# Shaping a minibinder for the flagellar rod protein FlgB

The target is FlgB from a Planctomycetota bacterium, a protein of the rod in the flagellar basal body.

Target sequence: MDLFNQNIDLVSRMLSATTRRHEVIASNLANINVPNYRAREFRFDEAFERALTSGDVDRALNVTGEVVIDEDAPVKADGNSVRMDREFGKLQKNQLAFGFYAGILQQRLATMRRAISGNA

Starting binder, 82 residues: MDEEFQEFLKRLIKVIEKIEKMENINWSPMSRLNDLQKVFANPDSPESGEEMEKALEEAEKIVEEMVEEDKKEKKKKKKKKK

The site is mostly helical and draws on three stretches of the target: L3 to M14, F44 to V57, and G89 to R114. The binder meets it mainly with helices 1 and 2.

All structures and shifts in binding described here come from computation, and no measurement has confirmed them. Each design is compared with the template, the best design so far, beginning with the starting binder. Mutated positions belong to the binder, and the residues they touch belong to the target.

## 1. Positions 5 and 9

In helix 1, F5 rests on target N7, V11, I104 and R108, and L9 on V11 and M14. What follows from F to D at position 5 and L to A at position 9?

Prediction: The pair is strongly deleterious, and the template stays. No reliable bound arrangement emerges. Replacing two large nonpolar side chains with a charge and a methyl group probably strips away important packing.

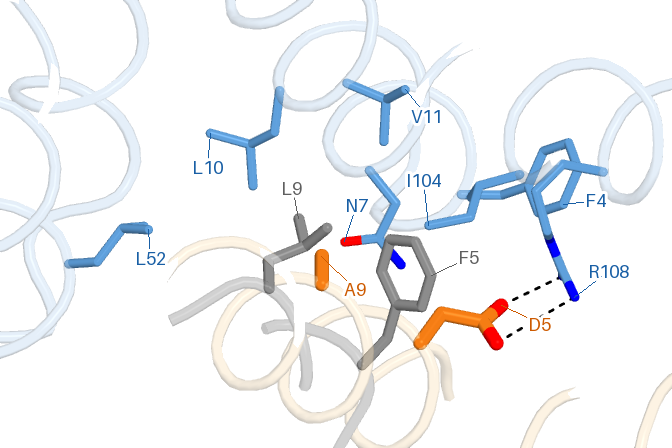
F to D at position 5 and L to A at position 9 near target N7, V11, I104 and R108, with old side chains gray, new ones orange and target residues blue. Dashes in these pictures mark polar contacts in a single prediction; the description keeps to bonds found in a majority of the models.

## 2. Positions 20 and 37

Binder E20 forms a salt bridge with target R21 and a backbone hydrogen bond with K93, but lies near acidic D45. Q37, in helix 2, touches G99 and F100. How do E to N at position 20 and Q to V at position 37 fare?

Prediction: Affinity increases, and this becomes the template. N20 gives up the salt bridge and hydrogen-bonds to D45. V37 keeps the same partners, while binder L36 gains F100. Relieved repulsion and a more nonpolar contact could both contribute.

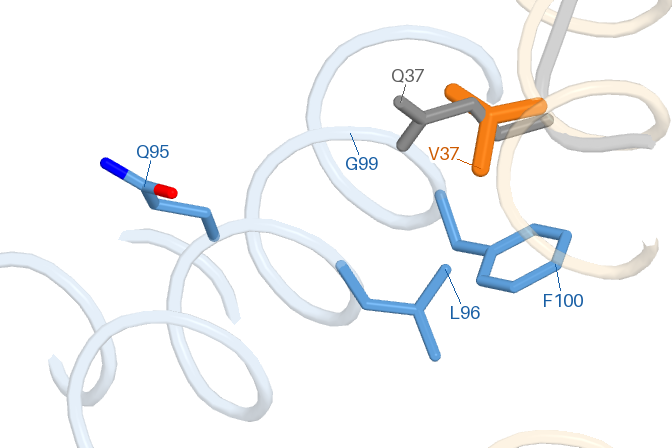
Q to V at position 37, with target L96, G99 and F100.

## 3. Positions 9 and 34

Binder L9 lies against target L10, V11 and M14, while N34 only grazes L96. What do L to W at position 9 and N to L at position 34 do?

Prediction: Affinity decreases sharply, so the template stands. L34 settles on L96, but W9 leaves V11 and M14 for F48 and L52, and nearby helix 1 contacts shift. Tryptophan may be too bulky here.

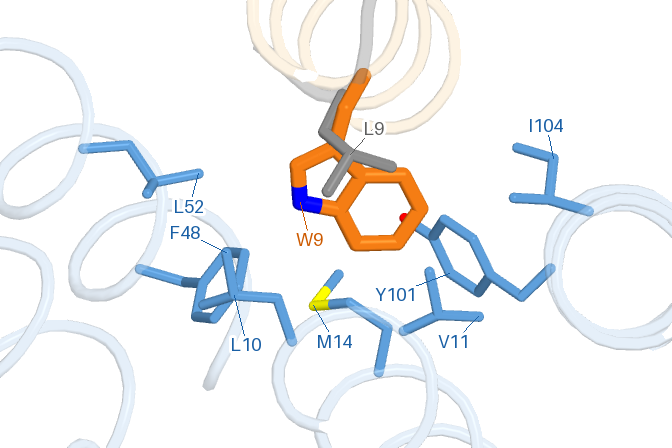
L to W at position 9, with target L10, V11, M14, F48 and L52.

## 4. Positions 13 and 43

Binder I13 touches target M14, D45 and E49, and loop residue P43 brushes Q106. Do I to M at position 13 and P to A at position 43 matter?

Prediction: The pair is neutral and is not kept. M13 trades D45 for F48, A43 meets Q107, and the binder loop gains backbone hydrogen bonds. Binder L9 swaps its usual partners for Y101, so gains and losses may cancel.

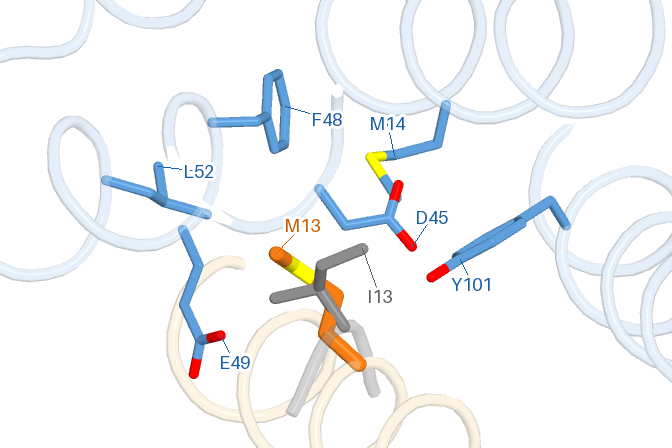
I to M at position 13, with target M14, D45, F48 and E49.

## 5. Positions 16 and 43

Binder I16 sits on target A97 and Y101, and P43 again skims Q106. What about I to V at position 16 with P to G at position 43?

Prediction: Affinity is essentially unchanged, as is the template. V16 reaches the same partners and G43 hardly meets Q107, though binder L36 loses F100. A slightly smaller branched side chain seems sufficient at position 16.

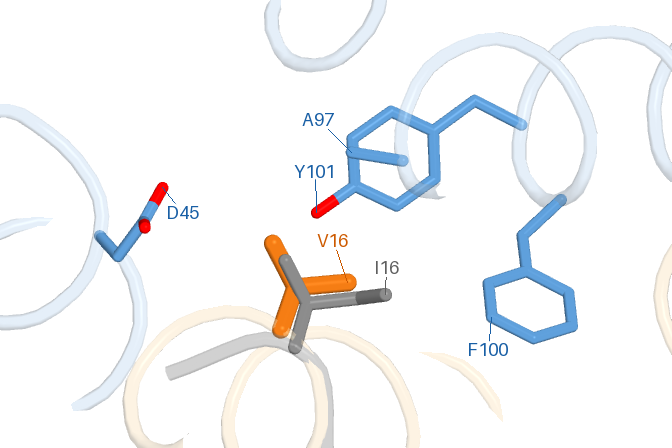
I to V at position 16, with target A97 and Y101.

## 6. Positions 17 and 34

Binder E17 lies against target D45 and E46, with E49 also close, and N34 has little contact with L96. What comes of E to I at position 17 and N to F at position 34?

Prediction: The mutations are beneficial, and both enter the template. I17 packs against all three acidic residues, F34 covers Q95 and L96, and binder I13 gains F48. Removing a negative charge from an acidic patch probably helps, as may the ring's added surface.

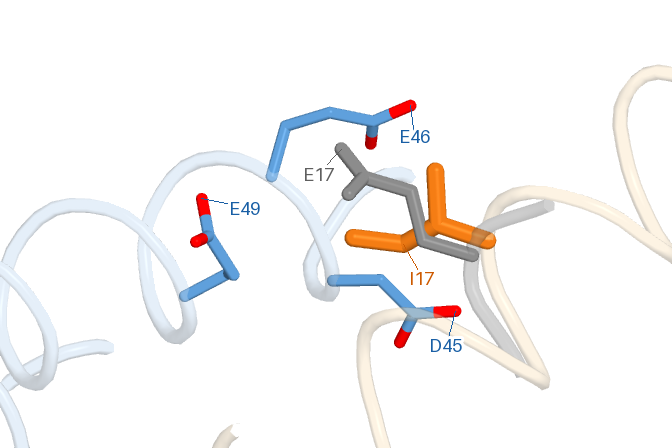
E to I at position 17, with target D45, E46 and E49.

## 7. Positions 8 and 19

In helix 1, F8 contacts target I104 and I19 contacts K93. How does the interface take F to M at position 8 and I to L at position 19?

Prediction: The effect is neutral, and neither is adopted. Both keep their partners, suggesting that similar nonpolar side chains can serve. Binder D2 loses its hydrogen bond to N7 and M30 its contact with L96, without evident cost.

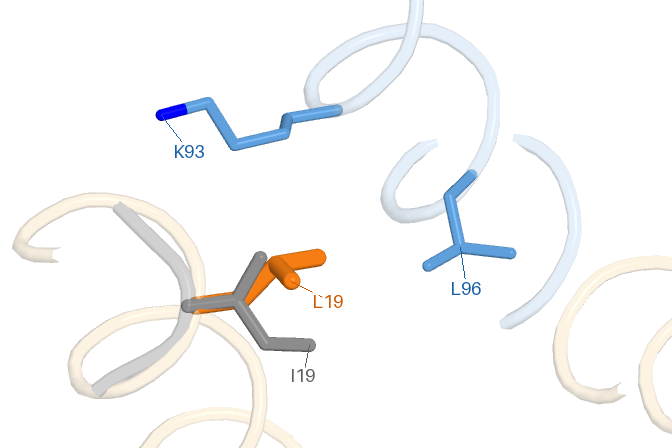
I to L at position 19, with target K93 and L96.

## 8. Positions 10 and 47

Binder K10 leans on target L52 and T53, while loop residue E47 has no consistent partner in this template. Where do K to R at position 10 and E to L at position 47 lead?

Prediction: Affinity increases, giving a new template. R10 keeps both contacts and adds a salt bridge to E49, as binder K14 loses its own. L47 lies against Q107 and hydrogen-bonds to it through the backbone, while binder S48 loses its bond there. Since one salt bridge replaces another, the loop may supply the gain.

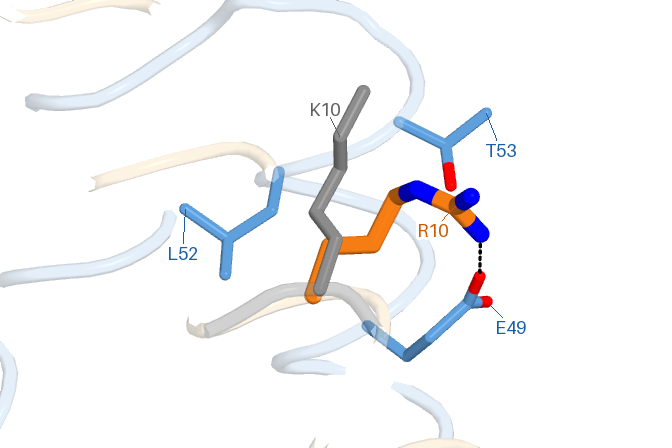
K to R at position 10, with target E49, L52 and T53.

## 9. Positions 13 and 47

Binder I13 now touches target M14, F44, D45, F48 and E49, and L47 holds Q107. What is the effect of I to A at position 13 and L to F at position 47?

Prediction: The pair is deleterious and is discarded. A13 retains only E49, and F47 scarcely reaches Q107. Alanine probably leaves a gap, although the loop may share the blame.

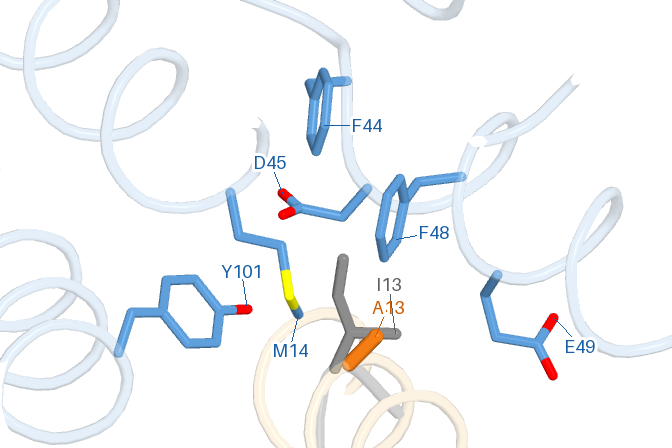
I to A at position 13, with target M14, F44, D45, F48 and E49.

## 10. Positions 10 and 27

Binder R10 pairs with target E49 and touches L52 and T53, while W27, in helix 2, rests on Q92. What happens with R to K at position 10 and W to Q at position 27?

Prediction: The change is neutral, leaving the template in place. K10 keeps L52 and T53, binder K14 resumes the salt bridge to E49, and Q27 hydrogen-bonds to Q92. Either basic residue seems workable at position 10.

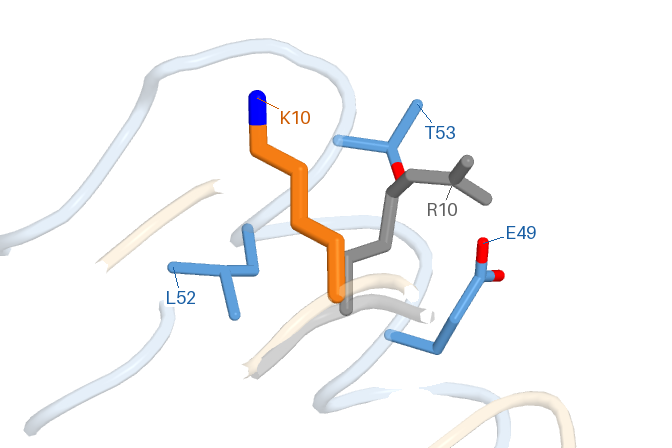
R to K at position 10, with target E49, L52 and T53.

## 11. Positions 19 and 40

Binder I19 touches target K93. F40, in helix 2, covers F100, G103 and I104, with a backbone hydrogen bond to Q107. How do I to L at position 19 and F to L at position 40 compare?

Prediction: Affinity holds about level, and the template remains. Both leucines preserve these contacts, so position 40 apparently does not require a ring.

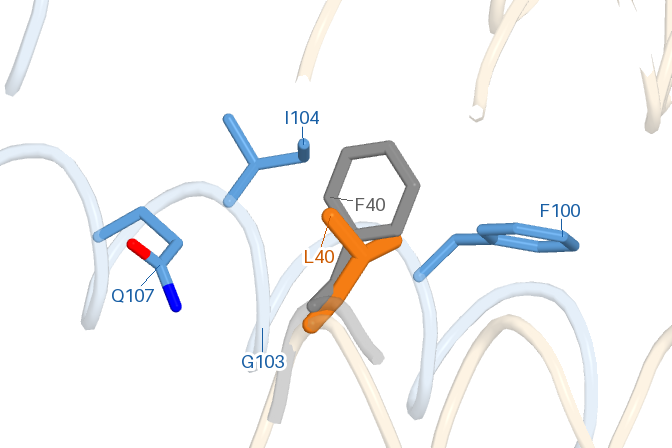
F to L at position 40, with target F100, G103, I104 and Q107.

## 12. Positions 17 and 30

Binder I17 lies on target D45, E46 and E49, and M30, in helix 2, on L96. What do we expect from I to L at position 17 and M to Y at position 30?

Prediction: Affinity decreases, and both are dropped. L17 keeps its partners, while Y30 touches Q92 and L96 and hydrogen-bonds to the backbone of Q92 and K93. These contacts do not explain the decline.

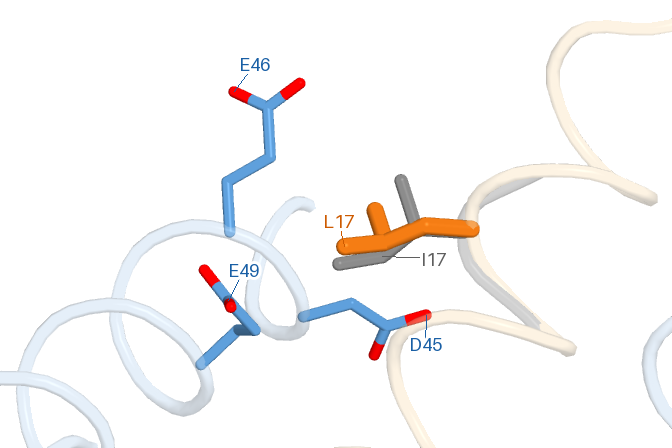
I to L at position 17, with target D45, E46 and E49.

## 13. Positions 40 and 45

Binder F40 spans target F100, G103 and I104 and bonds to Q107, which loop residue S45 just brushes. What results from F to M at position 40 and S to N at position 45?

Prediction: The outcome is neutral, with no change of template. M40 retains only F100 and I104, and N45 has no lasting partner. Binder L36 and L47 also lose packing. Nonpolar cover of F100 and I104 may be enough at position 40.

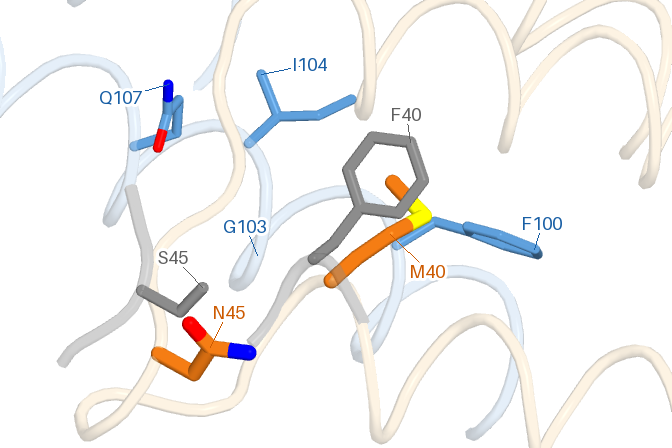
F to M at position 40 and S to N at position 45, with target F100, G103, I104 and Q107.

## 14. Positions 10 and 33

Binder R10 engages target E49, L52 and T53, and L33, in helix 2, sits on L96. How do R to N at position 10 and L to I at position 33 turn out?

Prediction: Together they are deleterious, and the template stays. N10 touches L52 and hydrogen-bonds to T53, leaving E49 to binder K14. I33 adds F100, which binder L36 loses. Either the shorter, uncharged residue at 10 or the altered branching at 33 could be responsible.

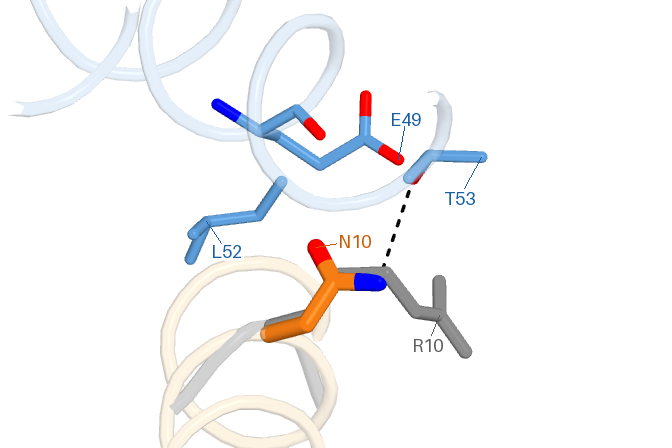
R to N at position 10, with target E49, L52 and T53.

## 15. Positions 33 and 47

Binder L33 contacts target L96, and L47 contacts Q107. What about L to V at position 33 and L to S at position 47?

Prediction: Affinity decreases, so neither is retained. S47 keeps only the backbone hydrogen bond. V33 touches L96 and F100, while binder L36 loses F100 and I16 trades Y101 for L96. Valine and isoleucine both branch next to the backbone, which may suit this helix poorly, but neither mutation is tested alone.

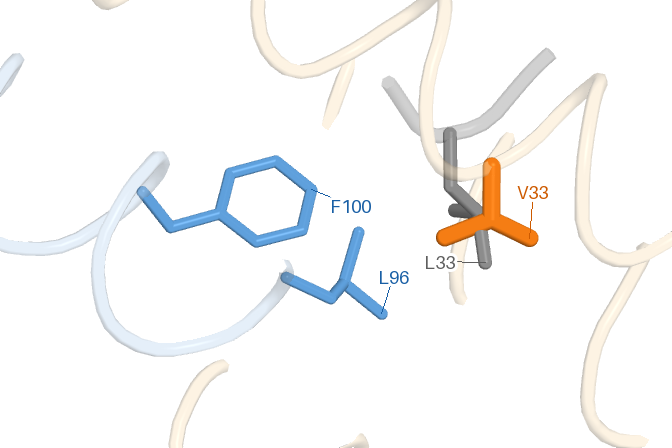
L to V at position 33, with target L96 and F100.

## 16. Positions 5 and 13

Binder F5 touches target N7, V11, I104 and R108, while I13 reaches M14, F44, D45, F48 and E49. What follows from F to L at position 5 and I to A at position 13?

Prediction: The design is deleterious and is set aside. L5 loses V11 and I104, and A13 makes only glancing contacts. Binder D2 and Q6 lose interactions too. Both smaller side chains probably underfill their sites.

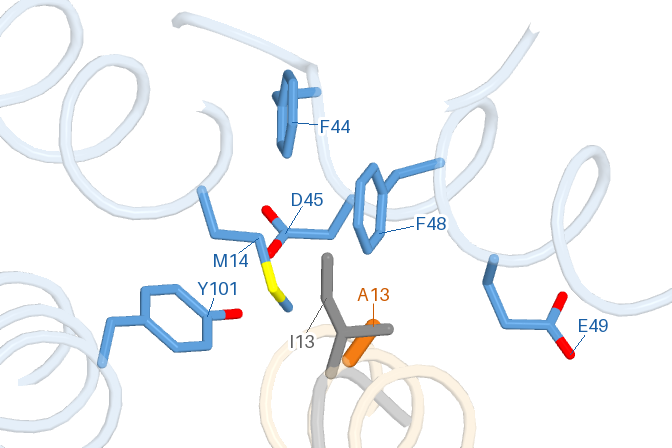
I to A at position 13, with target M14, F44, D45, F48 and E49.

## 17. Positions 6 and 33

Binder Q6, in helix 1, hydrogen-bonds to target N7 and touches L10, while L33 rests on L96. What do Q to I at position 6 and L to E at position 33 bring?

Prediction: The pair is strongly deleterious, and the template holds. I6 only skims L10, L52 and V57, E33 finds no stable partner, and binder F34 and F40 lose contacts. A lost hydrogen bond and a charge beside nonpolar L96 are both plausible causes.

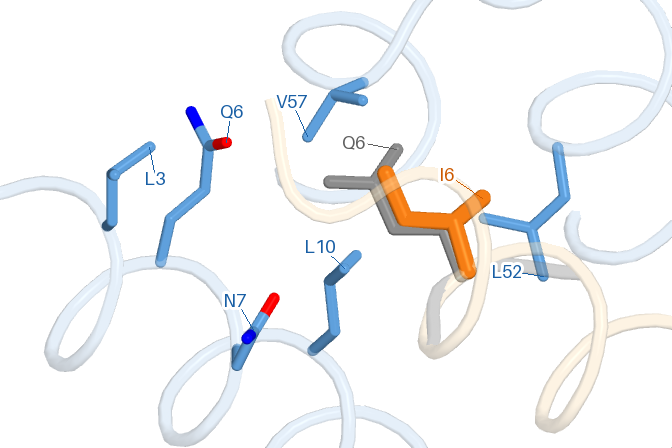
Q to I at position 6, with target N7, L10, L52 and V57.

## 18. Positions 22 and 36

Binder loop residue M22 makes a backbone hydrogen bond with target K93, and L36, in helix 2, touches F100. How do M to W at position 22 and L to H at position 36 fare?

Prediction: Affinity decreases, and the template is unchanged. W22 keeps the bond, but H36 leaves F100 and binder I25 leaves K93. Earlier designs lose the F100 contact without penalty, so histidine's polarity or tryptophan's bulk may matter more.

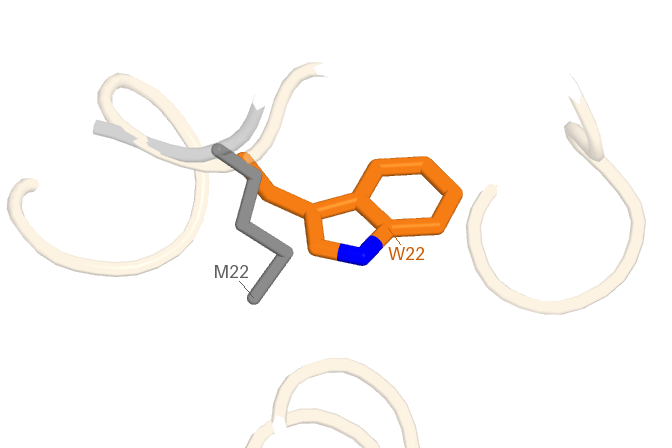
M to W at position 22, with no target residue near enough to be drawn.

## 19. Positions 20 and 37

Binder N20 hydrogen-bonds to target D45, and V37 lies on G99 and F100. What is the effect of N to T at position 20 and V to P at position 37?

Prediction: The mutations are deleterious and are not adopted. T20 lacks the D45 bond, making a backbone bond with K93 instead, and binder I16 loses Y101. P37 keeps its partners, but proline cannot donate a backbone hydrogen bond and may strain helix 2.

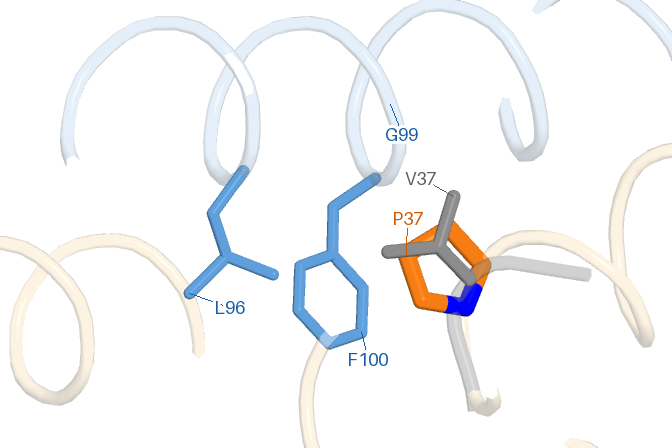
V to P at position 37, with target L96, G99 and F100.

## The resulting binder

The best overall is design 8, carrying R10, I17, N20, F34, V37 and L47. Its interface is modelled with confidence, and it is predicted to be a large improvement on the starting binder.

Final sequence: MDEEFQEFLRRLIKVIIKINKMENINWSPMSRLFDLVKVFANPDSPLSGEEMEKALEEAEKIVEEMVEEDKKEKKKKKKKKK

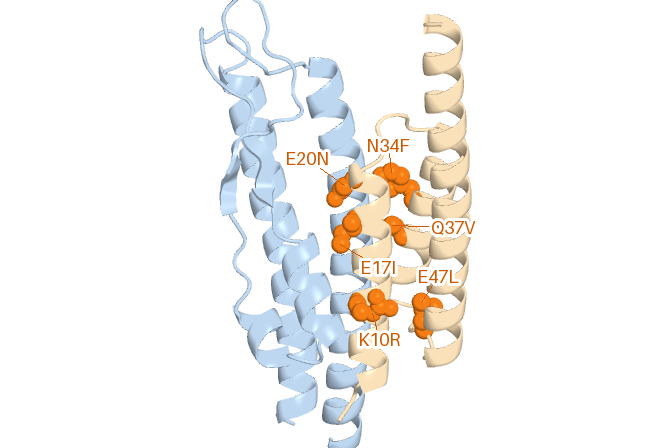
The final complex, with the target pale blue, the binder pale orange and side chains that differ from the start as orange spheres.

## What FlgB wants from a binder

Because mutations come in pairs, preferences at single positions remain inferences. On helix 1, the predictions favor nonpolar side chains that fit closely: F5 against target V11 and I104, L9 against L10, V11 and M14, and isoleucine or methionine at 13 against M14 and F48. Binder Q6 supplies a hydrogen bond to target N7.

Beside the target's acidic D45, E46 and E49, they favor uncharged I17, hydrogen-bonding N20, and arginine or lysine at 10. Along target L96 to I104, they favor a nonpolar face on helix 2, made of L33, F34, L36, V37, and phenylalanine, leucine or methionine at 40. In the loop, leucine at 47 suits target Q107.

The predictions argue against acidic residues facing the acidic patch, charges at binder positions 5 and 33, alanine at 9 or 13, tryptophan at 9, and proline at 37.